Researcher: A phenylalanine on one of the target's helices sits among leucines and a methionine, forming an oily patch. The target is an ABATE domain-containing protein from Actinomycetes, possibly just one domain of it, and the binder is a nanobody.

Target sequence: MDDGAAMPAAARLIRDFVNTVEPQIDHETLTSADHLRDWFVERQLMPAGTQLGPADLDLAVTVREGLRAVLLGHAG

Starting nanobody: QVQLVESGGGLVRTGGSLRLSCAASGSISRIFIAKWYRQAPGLQREWIATILLGGLKFYASSVEGRFTGSRENEETVYLYLNNLEPEDTAVYYCEVTDLDSDDTYWGQGTQVTVSS

Here is the predicted structure of the unmutated complex.
């Protein structure tokens, strides 16, 4: 029987958020405030119909890249 | 078990301000996600804000521009309520998700009453 010690859901959320951009294949998931909203709605972090604006997207991208730098260590 | 303590509610006049706090104790060591909800009598509970680790903050359109969430530290978040209207009268709840355990906890709620 495998250990089955799954990564905590909060940690998976951070990893998935960081991975919304995949530079190797030129893929960006967060291309608009609506796409950002949908990403969080799908994960039940806000209700459908929430309106986000460009400032929300800018903040989200900024936080994502900060988390990426910390979590991935960039040294490797 | 974890005890979440909402505080800061009370009676305030239209146009007034309050600061609600949500403080965790016990098993919660680091708040990852904090959500604020409110429920007026006879209505469904309404989401009003999500505050994430890393500085992300999102608000319902009904409160955007008037309410501001902030994170004091790993165990405490605030919700600043400004320019309050009678329609903001409700019991306000926080829901927190612990970073380490993924467990989600709810507080008991704090009453906000806005008079004209």
């Amino acid at each position: 029987m495998d250990d089955g010690a799954a990564m905590p859901a909060a940690a998976r959320l951070i990893r998935d958020f960081v991975n919304t951009v995949e530079p190797q294949i030129d893929h960006e998931t967060l291309t608009s405030a609506d796409h950002l909203r949908d990403w969080f709605v799908e994960r039940q972090l806000m209700p459908a119909g929430t309106q986000l604006g460009p400032a929300d997207l800018d903040l989200a991208v900024t936080v994502r890249e900060g988390l990426r730098a910390v979590l991935l260590g960039h040294a490797g | 078990q974890v005890q979440l303590v909402e505080s800061g509610g009370g009676l305030v006049r239209t146009g007034g301000s309050l600061r609600l706090s949500c403080a965790a104790s016990g098993s919660i060591s680091r708040i990852f996600i904090a959500k604020w909800y409110r429920q007026a009598p006879g209505l469904q509970r309404e989401w009003i804000a999500t505050i994430l680790l890393g500085g992300l903050k999102f608000y319902a359109s009904s409160v955007e521009g008037r309410f501001t969430g902030s994170r004091e530290n790993e165990e405490t978040v605030y919700l600043y309520l400004n320019n309050l209207e009678p329609e903001d009268t409700a019991v306000y709840y926080c829901e927190v998700t612990d970073l380490d355990s993924d467990d989600t906890y709810w507080g008991q709620g704090t009453q906000v009453t806005v008079s004209s």

How do they meet?

Modeller: Every structure and outcome here is a computer prediction of binding, with nothing measured. Numbering is sequential along each chain, with no antibody scheme, and swaps are always in the binder.

That phenylalanine is target Phe40, covered by Leu52, Leu56 and Phe58 of the binder's CDR2 loop. In CDR1, binder Phe32 rests on target Ala10, Leu13 and Ile14. Binder Ile33, Lys35, Trp47 and Thr50 hold the target loop running from Gln44 to Thr50, while Asp102 in CDR3 meets target Pro8, Ala9 and Ala10.

Researcher: What do Leu52Asn, Gly54Phe and Phe58Leu do together?

Modeller: The variant underperforms badly in silico. Binder Leu52 and Phe58 both lie against target Phe40, and Gly54 grazes target Val63. Afterwards there is no reliable pose. Making one Phe40 partner polar and shrinking another could undo the patch, though the three swaps cannot be separated here.

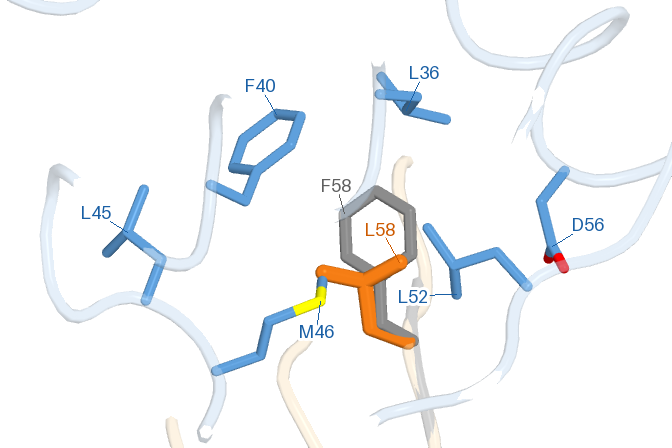
Phe58Leu overlaid on the earlier pose near target Phe40, Met46 and Leu52, with the old side chain gray, the new one orange and target residues blue. Each close-up shows one of several predicted models, with close polar atoms joined by dashes; the text follows the consensus of the predictions, so the two can differ.

Researcher: And Lys35Leu with Gly55Tyr and Leu99Ile?

Modeller: That set is predicted to be harmful. Binder Lys35 lies along target Leu45 and hydrogen-bonds to the backbone of Gln44, a bond leucine's side chain cannot make. Tyrosine also adds bulk where Gly55 skims target Leu59 and Val63, while Leu99 has little contact to lose. With no dependable pose, these remain possible causes.

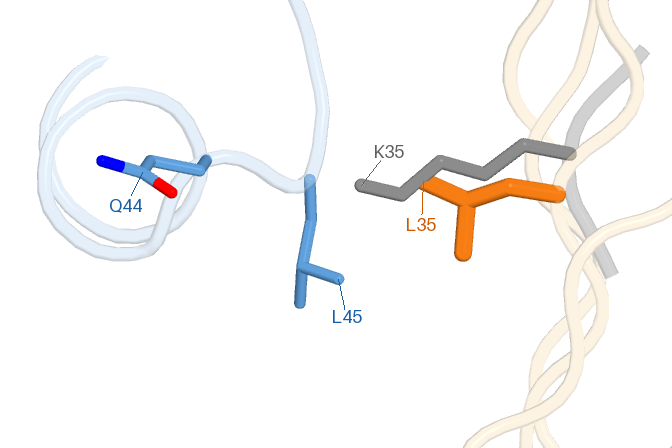
Lys35Leu beside target Gln44 and Leu45.

Researcher: How about Leu56Arg, Phe58Met and Asp102Trp?

Modeller: They are predicted to be very harmful, and the placement becomes uncertain. Binder Leu56 nestles among target Phe17, Phe40, Leu59, Ala60 and Val63, nonpolar surroundings that probably suit a charge poorly. The variant also removes the ring at 58 and replaces Asp102, which hydrogen-bonds to the backbone of target Ala9 and Ala10.

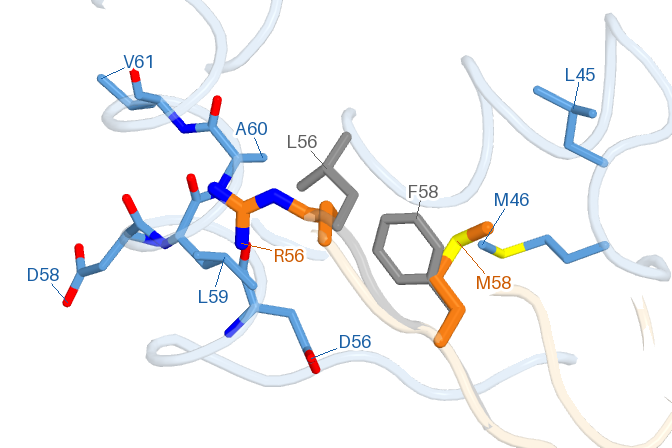
Leu56Arg and Phe58Met overlaid on the earlier pose near target Met46, Asp56, Leu59 and Ala60.

Researcher: What about Phe58Leu alone?

Modeller: It underperforms in silico. The binder's ring spans target Phe40, Met46 and Leu52, and with leucine no convincing pose emerges. Since leucine is also hydrophobic, I infer that this spot needs the reach or flat face of a large ring.

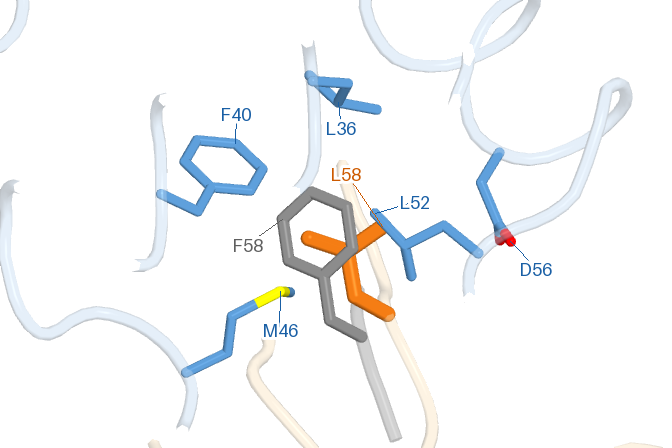
Phe58Leu among target Leu36, Phe40, Met46 and Leu52.

Researcher: What happens with Leu99Val, in CDR3?

Modeller: The swap is predicted to be harmless, with no real gain. Leucine only brushes target Pro8 and Ala10, and valine still brushes Ala10, so little interface is at stake. The starting design remains the current lead.

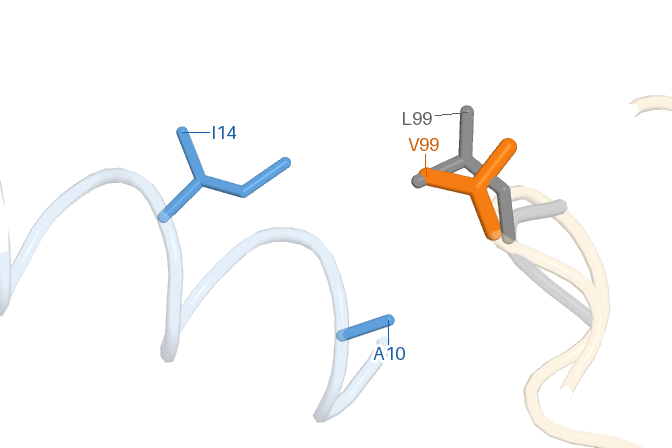
Leu99Val near target Ala10 and Ile14.

Researcher: Take Gly55Tyr, Leu56Tyr and Asp100Val.

Modeller: In silico, that variant underperforms by a wide margin and has no trustworthy pose. Binder Gly55 and Leu56 face the helix carrying target Leu59 and Val63, where two adjacent tyrosines may be too bulky. Asp100 has only a glancing contact with target Pro8, but its share is unknown.

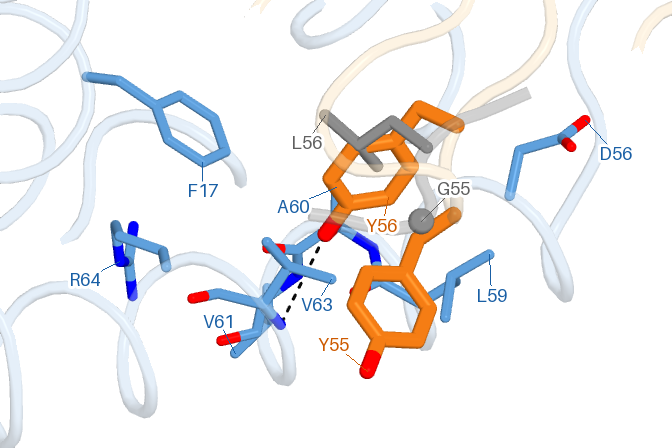
Leu56Tyr and Gly55Tyr near target Phe17, Leu59, Ala60 and Val63.

Researcher: And Leu99Ala?

Modeller: Alanine outperforms leucine in silico, and this variant becomes the current lead. Both residues make only faint contact with target Pro8 and Ala10, so the contacts do not explain the gain.

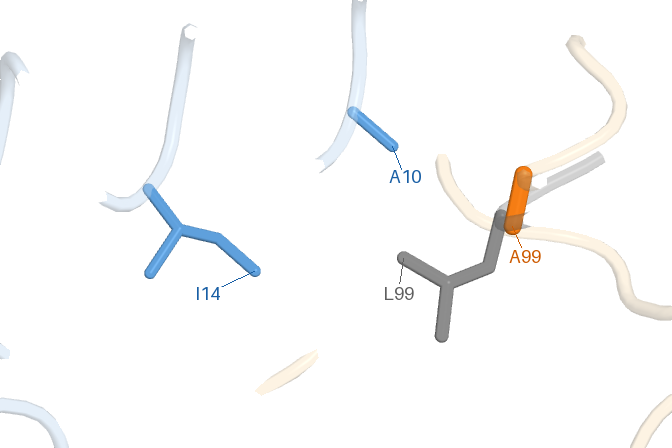
Leu99Ala near target Ala10 and Ile14.

Researcher: What does Gly54Lys do in CDR2?

Modeller: It is predicted to be harmless, about level with the current lead, and is not kept. Lysine grazes target Val63 just as glycine does, which suggests room at the rim. Elsewhere, binder Leu52 gains target Leu45, while binder Phe32 loses target Ile14 and binder Asp102 loses target Pro8.

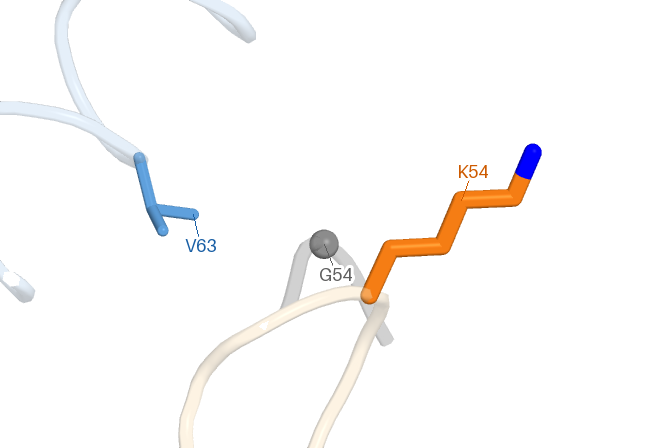
Gly54Lys beside target Val63.

Researcher: Consider Leu52Val, Phe58Asn and Asp102Glu.

Modeller: The combination is predicted to be severely harmful, leaving no credible pose. In the current lead, binder Phe58 covers target Leu36, Phe40, Met46 and Leu52, which a small polar asparagine is unlikely to manage. Valine shortens another Phe40 partner, and glutamate may disturb the hydrogen bond from binder 102 to the backbone of target Ala9.

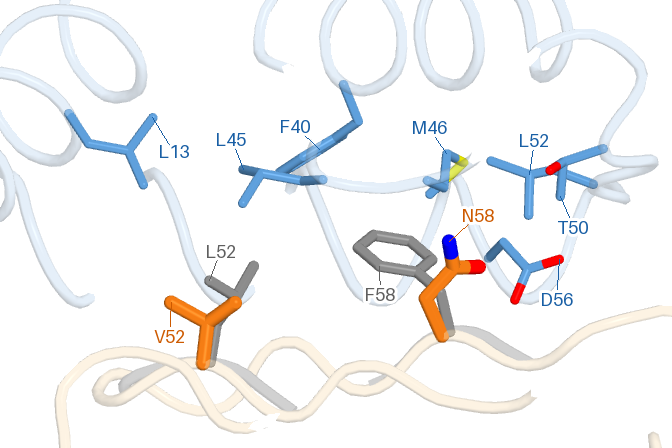
Phe58Asn and Leu52Val overlaid on the earlier pose near target Phe40, Leu45, Met46 and Leu52.

Researcher: What about the neighbouring swap, Tyr59Leu?

Modeller: The prediction is harmless but no better, so tyrosine stays. It just reaches target Thr50, and leucine makes no lasting contact. Despite sitting next to binder Phe58, this position seems to contribute little.

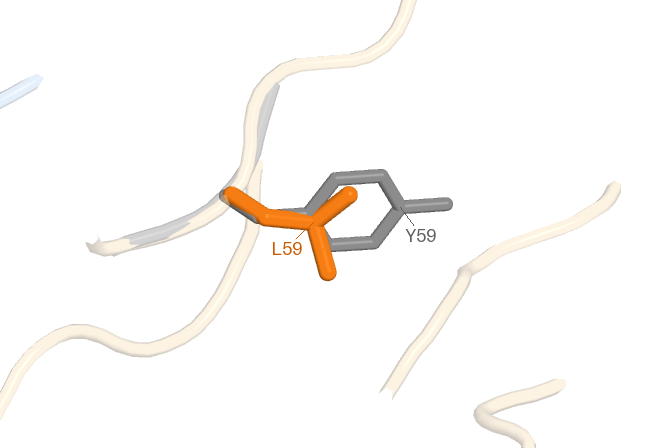
Tyr59Leu, with no target residue close enough to be drawn.

Researcher: How do Leu53Phe, Thr97Ser and Thr104Ser fare?

Modeller: Together they are predicted to be helpful, and all three enter the current lead. Binder Leu53 has no consistent contact, whereas phenylalanine reaches target Leu13, Ile14, Phe17 and Leu67, a hydrophobic surface well suited to a ring. Positions 97 and 104 stay off the target before and after. Binder Phe58 also gains target Asp56, while binder Asp102 stops packing against target Pro8 and Ala9. The new ring is the plausible cause, but no variant tests it alone.

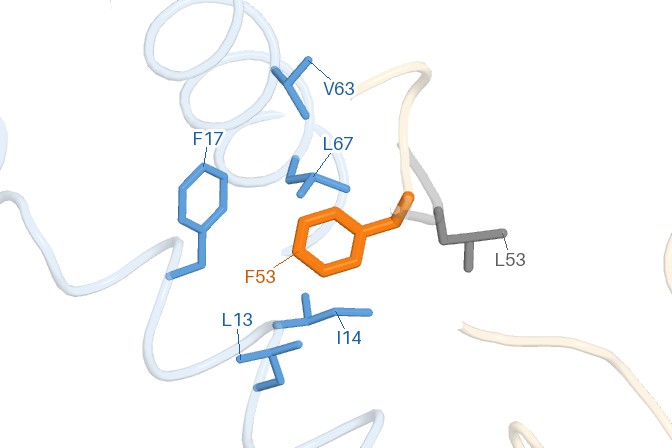
Leu53Phe among target Leu13, Ile14, Phe17 and Leu67.

Researcher: And Asp100Met?

Modeller: It is predicted to be harmless, without enough benefit to carry forward. Aspartate has no stable contact in the current lead, and methionine settles against target Pro8. An added contact at the edge apparently need not improve the design.

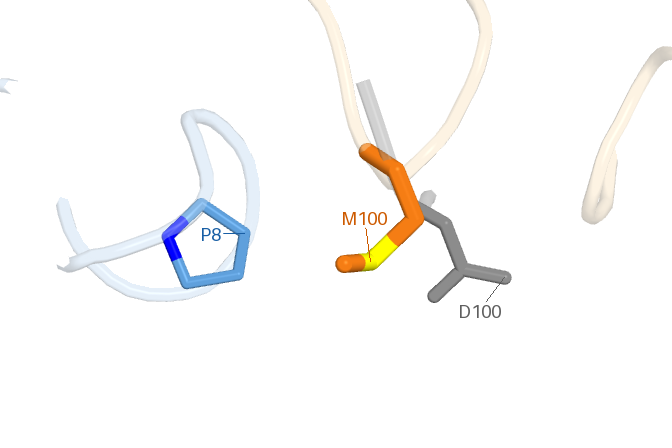
Asp100Met beside target Pro8.

Researcher: What comes of Phe32Tyr, Leu52Thr and Leu56Tyr?

Modeller: The variant underperforms heavily in silico, and its position on the target is unresolved. Binder Phe32 sits on target Ala10, Leu13 and Ile14, binder Leu52 on target Phe40, and binder Leu56 on target Phe17, Phe40, Leu59 and Ala60. Each swap brings a hydroxyl to a nonpolar contact, and burying one without a partner is usually costly.

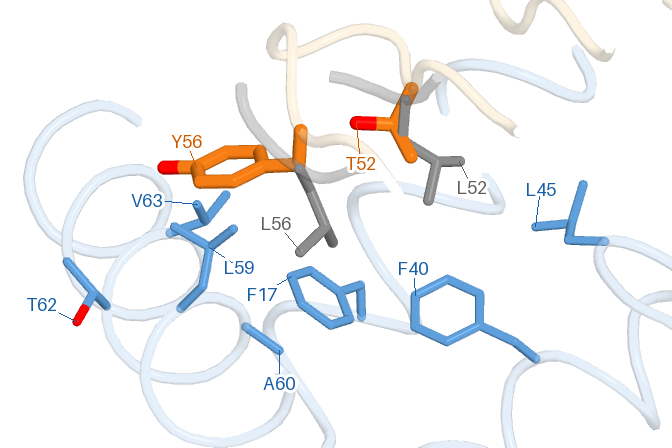
Leu56Tyr and Leu52Thr overlaid on the earlier pose near target Phe17, Phe40, Leu45 and Leu59.

Researcher: What if Ala99Leu restores the original residue?

Modeller: The reversal is predicted to be harmless, and the current lead keeps alanine. Alanine skims target Pro8 and Ala10, and leucine only Ala10. Alanine's earlier advantage does not show in this background, so there is no simple rule that smaller is better here.

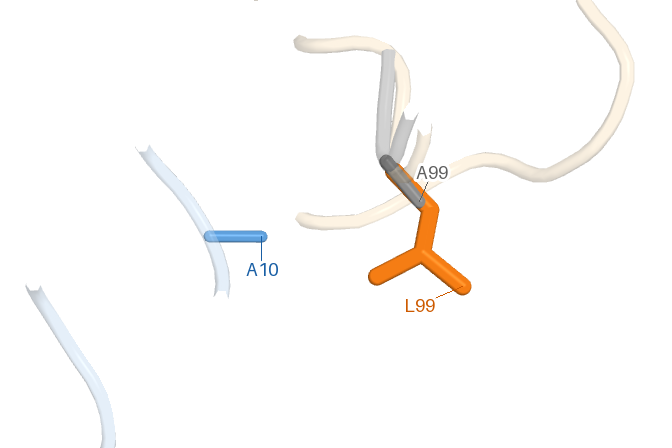
Ala99Leu beside target Ala10.

Researcher: How about Phe58His, Asp100Phe and Asp102Val?

Modeller: These are predicted to be strongly harmful, with no well-defined pose. Histidine keeps a ring at binder 58, but a smaller, more polar one that may cover target Leu36, Phe40 and Met46 poorly. Replacing Asp102 also risks its bond to the backbone of target Ala9, while Asp100 has no regular contact to lose.

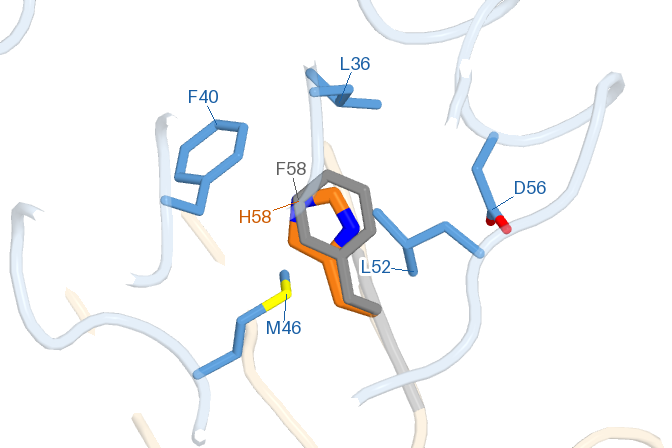
Phe58His overlaid on the earlier pose near target Leu36, Phe40, Met46 and Asp56.

Researcher: Does Arg30Glu, in CDR1, change anything?

Modeller: Reversing that charge is predicted to be harmless, and the current lead is unchanged. Neither side chain keeps in touch with the target, which probably explains the indifference. Binder Leu52 picks up target Leu45, with no evident benefit.

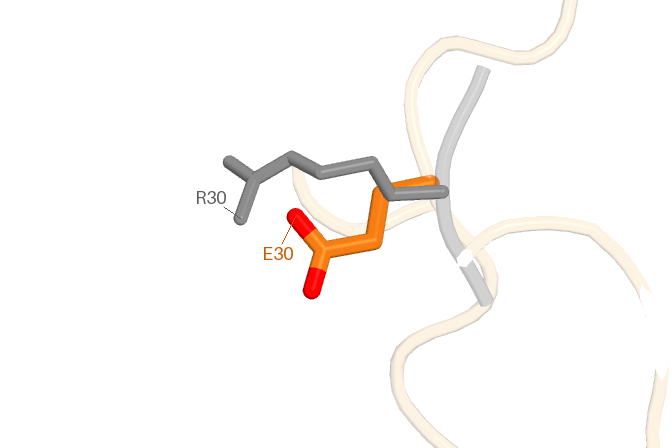
Arg30Glu, with no target residue near enough to be drawn.

Researcher: And Phe32Asp, Leu52Asp and Phe58Ile?

Modeller: In silico they underperform drastically, and no firm pose remains. The aspartates replace side chains that rest on target Ala10, Leu13, Ile14 and Phe40, where a charge would likely lose its water and find no partner. Isoleucine also removes the ring at binder 58.

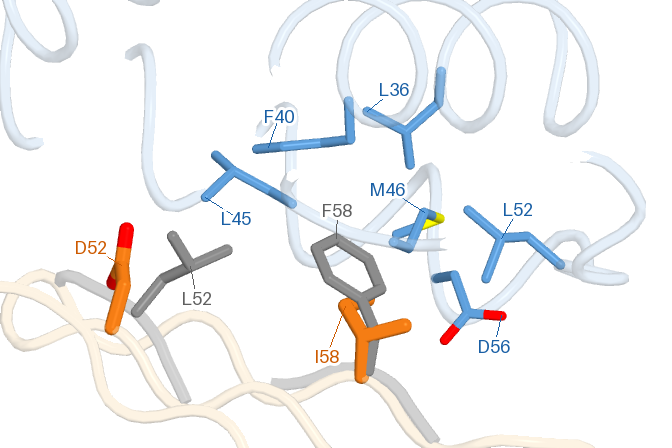
Phe58Ile and Leu52Asp overlaid on the earlier pose near target Leu36, Phe40, Leu45 and Met46.

Researcher: What does Thr50Glu do?

Modeller: This single swap is predicted to be very harmful. Binder Thr50 hydrogen-bonds to the backbone of target Leu45, and with glutamate the binder cannot be placed reliably. A threonine hydroxyl can donate to a backbone carbonyl and charged glutamate cannot, so a lost bond, extra length or buried charge could each be responsible.

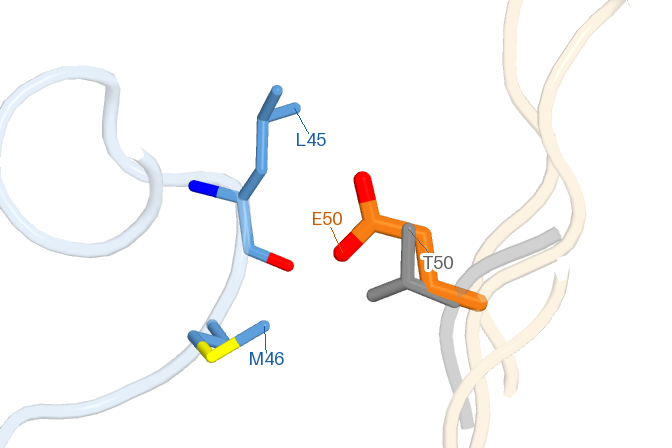
Thr50Glu overlaid on the earlier pose beside target Leu45 and Met46.

Researcher: What about Ile33Val, Phe58Tyr and Ala99Pro?

Modeller: The variant outperforms the current lead in silico, and all three swaps are kept. Binder Val33 rests on target Leu45, as isoleucine does. Tyr58 gives up target Leu52 but retains Leu36, Phe40, Met46 and Asp56, and adds a hydrogen bond to the Asp56 backbone. Where alanine only brushes target Pro8 and Ala10, Pro99 makes backbone-to-backbone hydrogen bonds with Ala9 and Ala10, perhaps because proline stiffens the loop. Binder Leu52 gains target Leu45, and binder Leu56 trades target Phe40 for Val63. The new bonds could explain the improvement, but the credit belongs to the set.

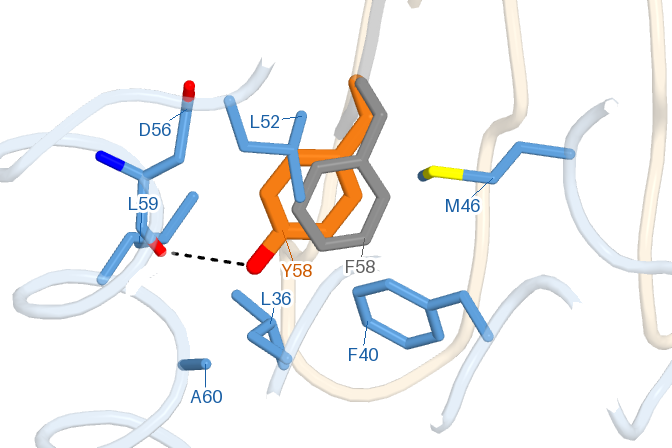
Phe58Tyr among target Leu36, Phe40, Met46 and Asp56.

Researcher: Which design is best overall?

Modeller: That one, which far outperforms the start in silico and has a confidently predicted interface. It carries Ile33Val, Leu53Phe, Phe58Tyr, Thr97Ser, Leu99Pro and Thr104Ser. Its Asp102 forms a salt bridge with target Arg12, though binder Glu64 still lies near the like charge of target Asp56.

Final sequence: QVQLVESGGGLVRTGGSLRLSCAASGSISRIFVAKWYRQAPGLQREWIATILFGGLKYYASSVEGRFTGSRENEETVYLYLNNLEPEDTAVYYCEVSDPDSDDSYWGQGTQVTVSS

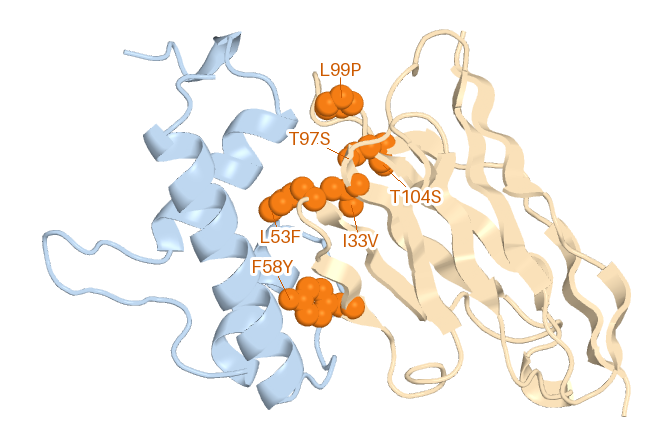
The final complex, with the target pale blue, the binder pale orange and side chains that differ from the start as orange spheres.

Researcher: So what does this target want from a binder?

Modeller: The predictions favor hydrophobic coverage of its helices, bordered by hydrogen bonds to its backbone. Binder 58 wants a large aromatic ring, phenylalanine or tyrosine, over target Phe40 and Met46. The best design also has phenylalanines at 32 and 53 against target Leu13 and Ile14, and leucines at 52 and 56 against target Phe40 and the Leu59 helix, although these positions change only in combinations.

Around that core, the predictions favor binder Thr50 and Lys35 bonding to the backbone of target Leu45 and Gln44, with Pro99 and Asp102 meeting the helix that carries target Ala9, Ala10 and Arg12. Binder positions 30, 54, 59 and 100 each tolerate their single swap without gaining from it. The clearest things to avoid are glutamate at 50 and leucine at 58, followed by combinations that put charged, polar or oversized side chains at 32, 52 and 56.